Mutating a minibinder against a SnoaL-like protein

The target was a SnoaL-like domain-containing protein from leotiomyceta, possibly a single domain of it. Its site combined strands and helices bearing nonpolar side chains with a long loop at the end of the chain.

Target sequence: MTTTTLPHSLPNLAAREAVVDALYRAVQGIDTNDHALFKSAITDDATMELPGVASIGGEGIMKMFAGVGPMDTTHAISNVRVNLEQGASTATMTAYAVAQHFKAGEGADATSPNLLAGAIYTLTLVEDGGLWKVKKWVADFKWRQGDPSIMTWQNDL

Starting binder, 67 residues in three helices: MSEEEKKREAEKYVRKGIEKLIEKFKRGEKLTEADKEERKRLRDITLEYLEDSPDFVIYLFLLKILS

All structures and binding outcomes here were predicted by computer, and none was measured. Each variant was built on the incumbent, the best binder so far, and its mutations were kept only if it outranked that design.

The first variant was R15K. In helix 1, the binder's Arg15 lay against target Trp153 and Leu157 and hydrogen-bonded to the Asn155 backbone. Predicted affinity decreased. Lysine kept Trp153 and formed a salt bridge with target Asp156, but the hydrogen bond and helix 1's contacts with Leu157 disappeared. Arginine's broad guanidinium group probably held this loop better.

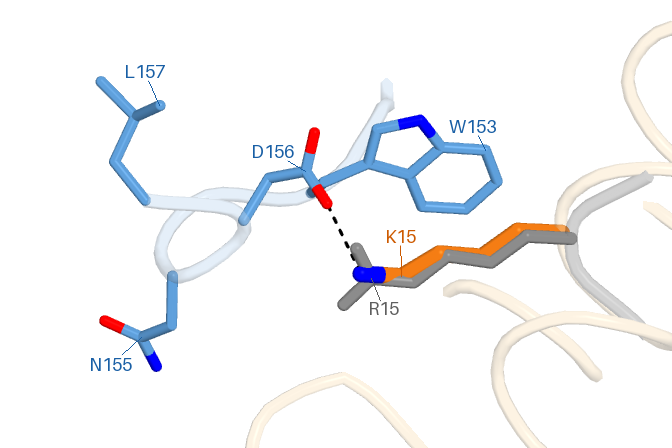
R15K, with the old side chain in gray, the new in orange, and target Trp153, Asn155, Asp156 and Leu157 in blue. In every panel, a dashed line is a polar contact in that particular model; only those that persist from model to model count as bonds in the text.

K26G removed a helix 1 lysine that formed a salt bridge with target Asp147. The calculation disfavored it. Glycine made no lasting contact, and binder Phe25 lost target Pro148. Both the missing charge pair and glycine's poor helix propensity may have contributed.

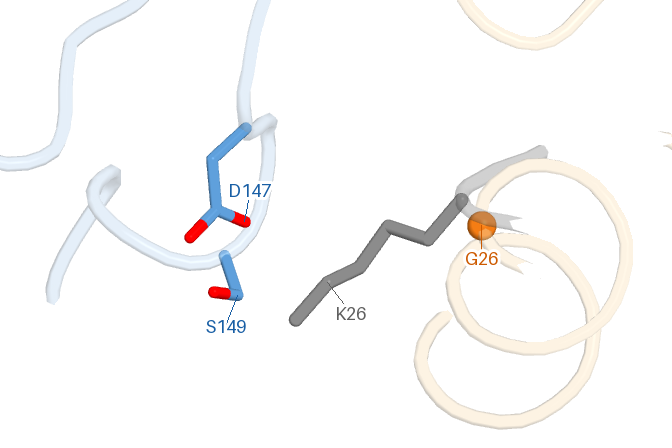
K26G beside target Asp147 and Ser149.

D55N and V57S came together in helix 3, where Asp55 touched target Trp153 and Val57 touched target Ile56, Gly60 and Met64. The modelled interface improved, making this the incumbent. Asn55 kept Trp153 and hydrogen-bonded to the target's Gln154 backbone, while Ser57 bonded to its Gly60 backbone. Binder Ile58 and Phe61 also gained contacts. Small neutral polar groups seemed to suit these backbone sites, though neither mutation could be credited alone.

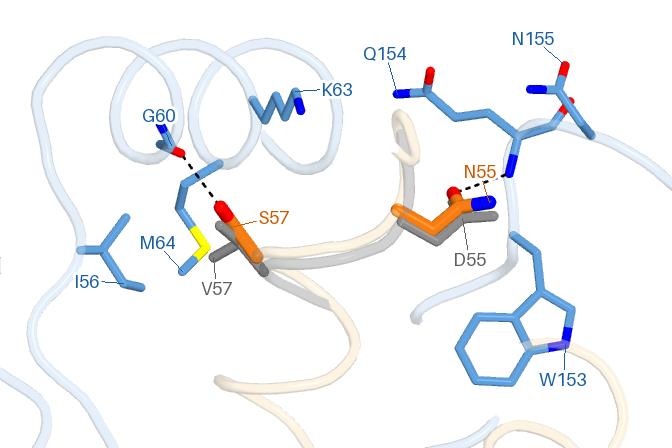
D55N and V57S among target Ile56, Gly60, Lys63, Met64, Trp153, Gln154 and Asn155.

R15K was then tried on the new incumbent, whose Arg15 still contacted target Trp153, Asn155 and Leu157. Predicted affinity decreased sharply. The binder repositioned, with Lys15 bonding to the target's Gly52 backbone and the Leu157 and Asp147 contacts lost. Positive charge alone apparently could not replace arginine.

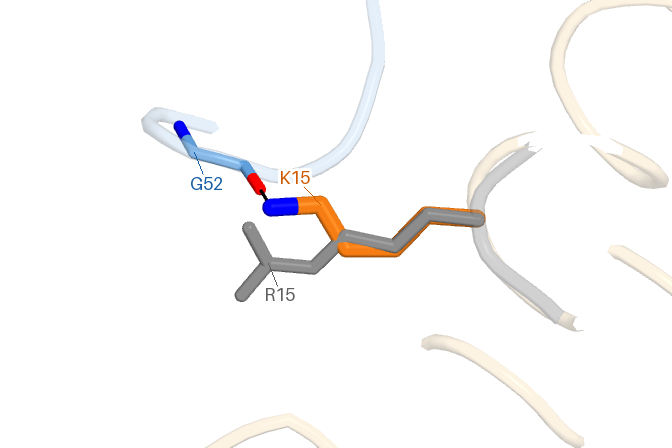
R15K near target Gly52, with the old binder superimposed on the new pose.

Y59H altered a helix 3 tyrosine that rested against target Trp153. Predicted affinity was essentially unchanged, and the incumbent stayed. Histidine had no persistent target partner, suggesting that the tyrosine's contact contributed little.

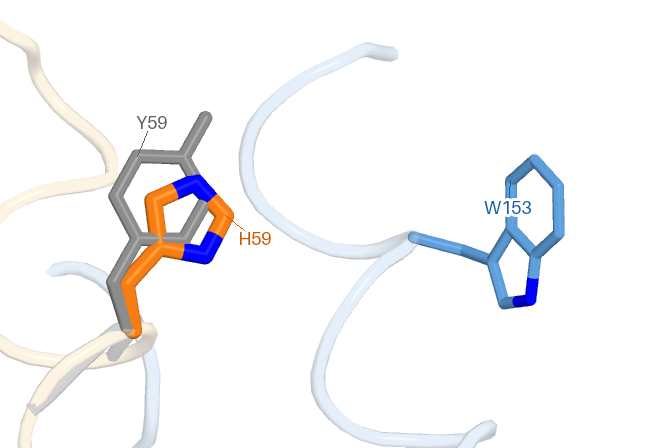
Y59H beside target Trp153.

F25M replaced a helix 1 ring that sat against target Arg144 and Pro148. This was computed to be strongly unfavorable. The binder settled differently, placing Met25 by target Glu59, Gly60 and Lys63. The flat ring may have helped fix this design's orientation.

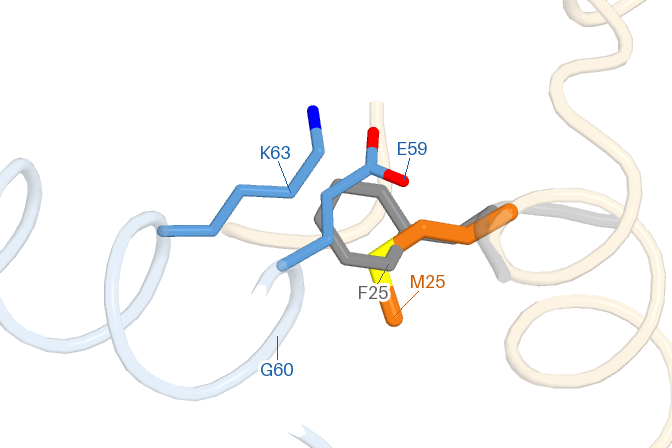
F25M near target Glu59, Gly60 and Lys63, with the old binder superimposed on the new pose.

The next variant paired D52S, in the loop before helix 3, with L63K, within that helix. Asp52 only grazed target Lys63, and Leu63 only grazed target Val53. The calculation strongly disfavored the pair, and no reliable binding arrangement emerged. Such faint contacts did not explain the result, although a charge replacing leucine might have disturbed the binder's fold.

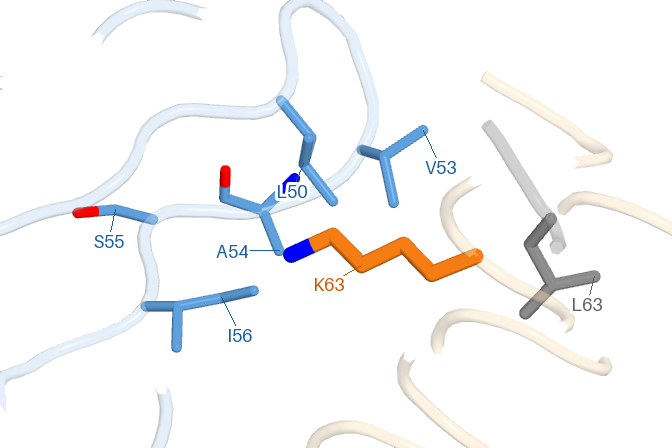
L63K near target Leu50, Val53, Ala54, Ser55 and Ile56, with the variant superimposed on the earlier pose.

K64A shortened a helix 3 lysine that touched target Leu50 and Val53, hydrogen-bonded to the Pro51 backbone and formed a salt bridge with Asp140. Predicted affinity increased, and this became the incumbent. Alanine nestled against target Leu50 and Phe141, while binder Arg15 gained another hydrogen bond to target Asn155. Burying a charge beside these nonpolar residues had probably cost more than the salt bridge repaid.

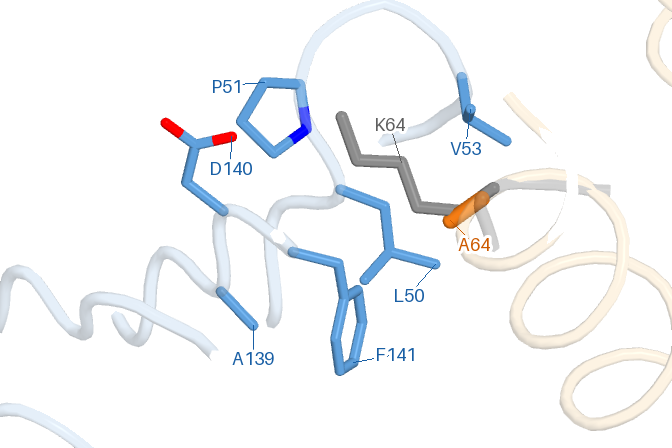
K64A among target Leu50, Pro51, Val53, Ala139, Asp140 and Phe141.

F25M returned alongside F61L. Phe25 touched target Arg144 and Pro148, while Phe61 in helix 3 touched target Met64, Leu115, Phe141 and Met151. The modelled interface held about level, so neither was kept. Met25 preserved both partners this time, and Leu61 retained only Phe141. Methionine's effect thus appeared to depend on the surrounding sequence, and the contacts did not explain why the smaller leucine was tolerated.

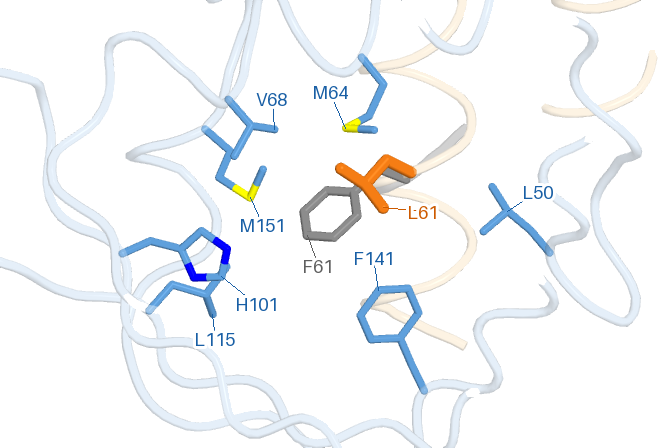
F61L among target Leu50, Met64, Val68, His101, Leu115, Phe141 and Met151.

I18R changed a helix 1 isoleucine that by now just brushed target Trp153. It was expected to reduce affinity greatly. Arginine reached target Thr152, but binder Arg15 lost Trp153 and its bond to the Asn155 backbone. The long charged newcomer may have crowded its neighbor away from the loop.

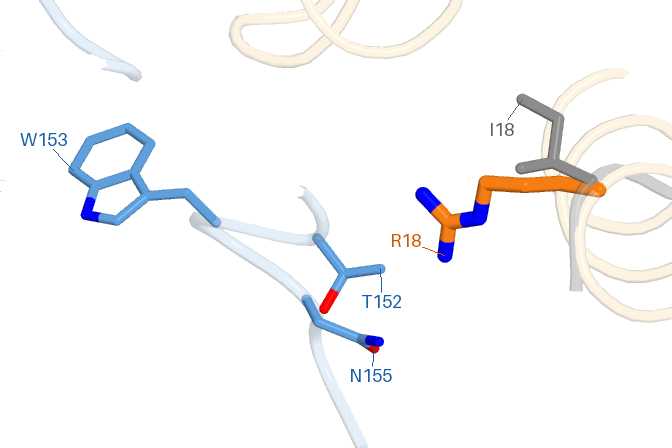
I18R near target Thr152, Trp153 and Asn155.

F25H was combined with A64L. Phe25 lay against target Arg144 and Pro148, and Ala64 against target Leu50 and Phe141. The modelled interface deteriorated markedly. His25 traded Arg144 for a bond to the target's Gly146 backbone, and Leu64 added target Val53. Meanwhile, binder Leu60 lost Val53 and Ala54, and the Asp147 salt bridge broke. Either histidine's polarity or leucine's bulk could have unseated these neighbors.

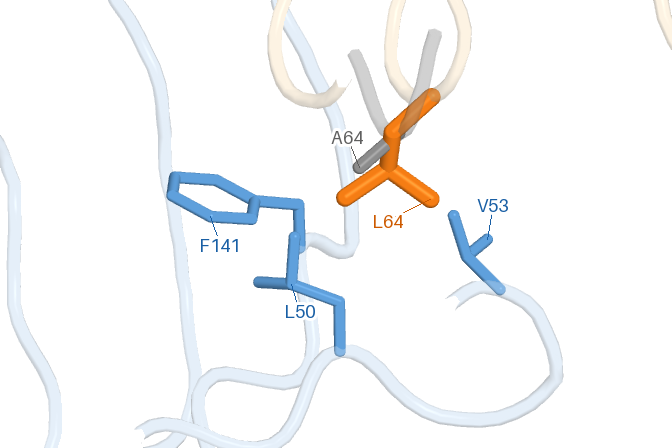
A64L beside target Leu50, Val53 and Phe141.

I22L and I65P followed. Ile22 in helix 1 touched target Pro148 and Ser149, while Ile65 in helix 3 touched target Phe141 and bonded through its backbone to Arg144. Predicted affinity decreased. Leu22 kept its partners, but Pro65 exchanged its own for target Val53. Proline distorts helices, making it the likelier cause, although it was not tested alone.

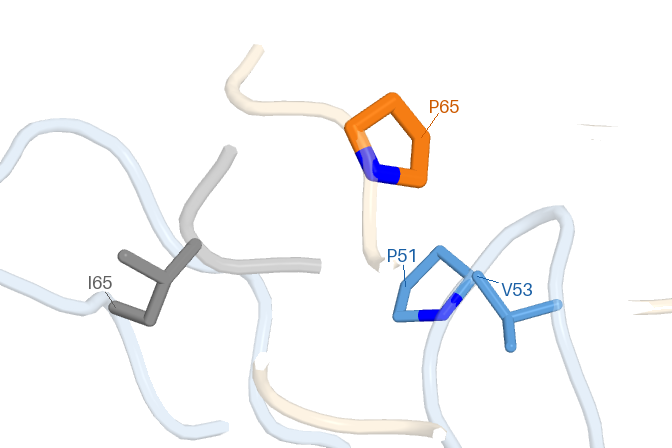
I65P near target Pro51 and Val53, with the old binder superimposed on the new pose.

A64V enlarged the alanine facing target Leu50 and Phe141. The calculation was indifferent, and alanine stayed. Valine added target Val53 and a backbone hydrogen bond to Arg144. There seemed to be room for a slightly larger nonpolar group, but no reward for it.

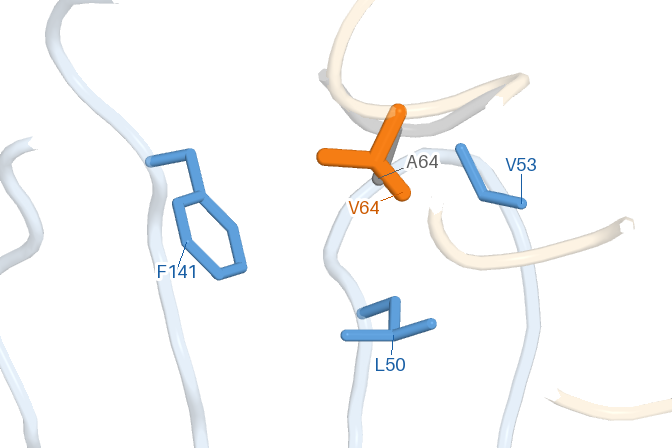
A64V beside target Leu50, Val53 and Phe141.

I58P came with S67M. Ile58 in helix 3 contacted target Gly67 and Met151, and the terminal Ser67 skimmed target Arg144. The pair was computed to be highly unfavorable. Pro58 lost both partners and scarcely reached target Trp153, while Met67 stayed peripheral. Proline plausibly deformed the main binding helix, though the two effects were not separated.

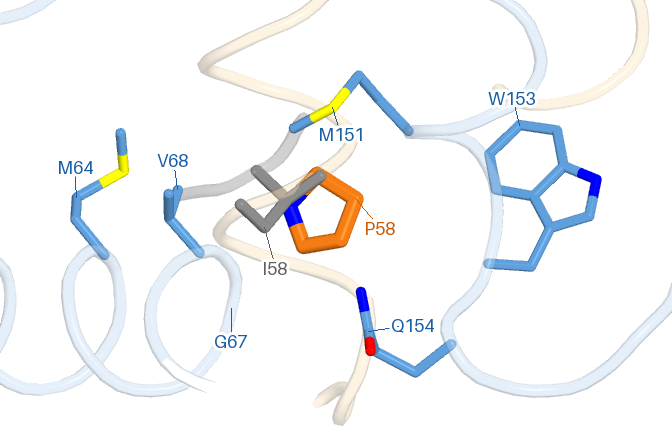
I58P among target Met64, Gly67, Val68, Met151, Trp153 and Gln154.

R8D and L62Y altered Arg8 in helix 1, marginally in contact with target Leu157, and Leu62 in helix 3, set against target Pro148, Met151 and Trp153. They were expected to reduce affinity. Asp8 had no stable partner, whereas Tyr62 kept leucine's contacts and bonded to the Pro148 and Met151 backbones. Those bonds may not have repaid burying a hydroxyl, or Asp8 may have been repelled by the target's acidic tail.

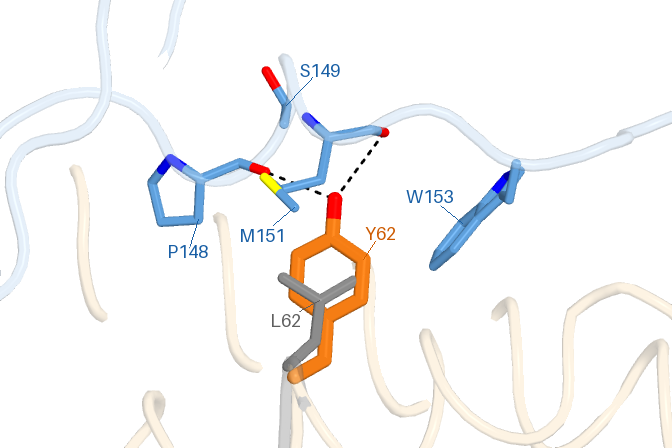
L62Y among target Pro148, Ser149, Met151 and Trp153.

A64T and I65Y changed adjacent residues: Ala64 touched target Leu50 and Phe141, and Ile65 touched Phe141 and bonded to Arg144. Predicted affinity decreased steeply. Thr64 swapped Leu50 for target Val53, Tyr65 left Phe141 for target Leu115 and Arg144, and the Asp147 salt bridge vanished. Since the similarly sized valine had been tolerated at 64, threonine's polarity or tyrosine's bulk was probably responsible.

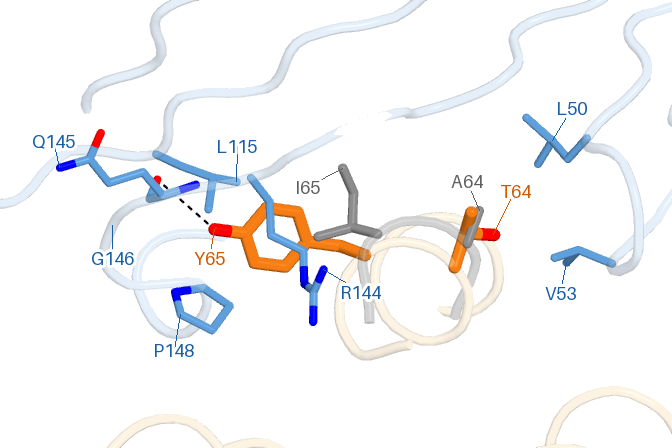
A64T and I65Y among target Leu50, Val53, Leu115, Arg144, Gln145, Gly146 and Pro148.

The best design overall carried D55N, V57S and K64A. Its interface was confidently modelled, and its predicted binding was far better than the starting binder's.

Final sequence: MSEEEKKREAEKYVRKGIEKLIEKFKRGEKLTEADKEERKRLRDITLEYLEDSPNFSIYLFLLAILS

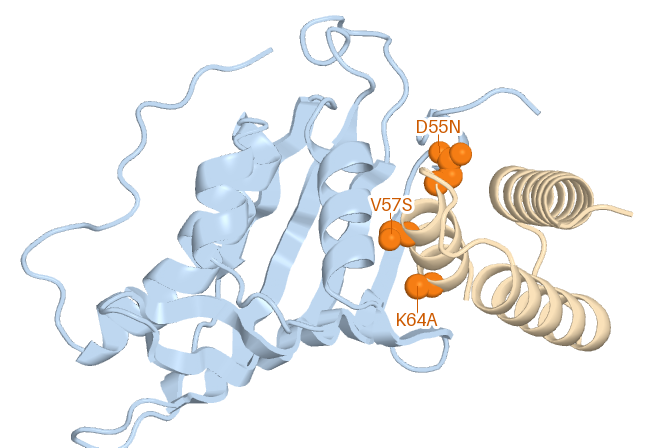
The final complex, with the target pale blue, the binder pale orange and the mutated side chains as orange spheres.

Against this target, the predictions favored a largely nonpolar helix 3, with binder Ile58, Leu60, Phe61, Leu62 and Ile65 covering the surface around target Val53, Phe141 and Met151. Binder position 64 did best with a small nonpolar residue, alanine or valine, while Asn55 and Ser57 together supplied hydrogen bonds to the target's backbone. From helix 1, the calculation preferred Arg15 at target Trp153, Asn155 and Leu157, and Lys26 at target Asp147, with Phe25 the most dependable partner for target Pro148. It disfavored lysine at binder positions 15 and 64, arginine at 18 and glycine at 26. Paired mutations also cautioned, less conclusively, against proline within helix 3, charge at 63, and bulky or polar replacements at 62, 64 and 65.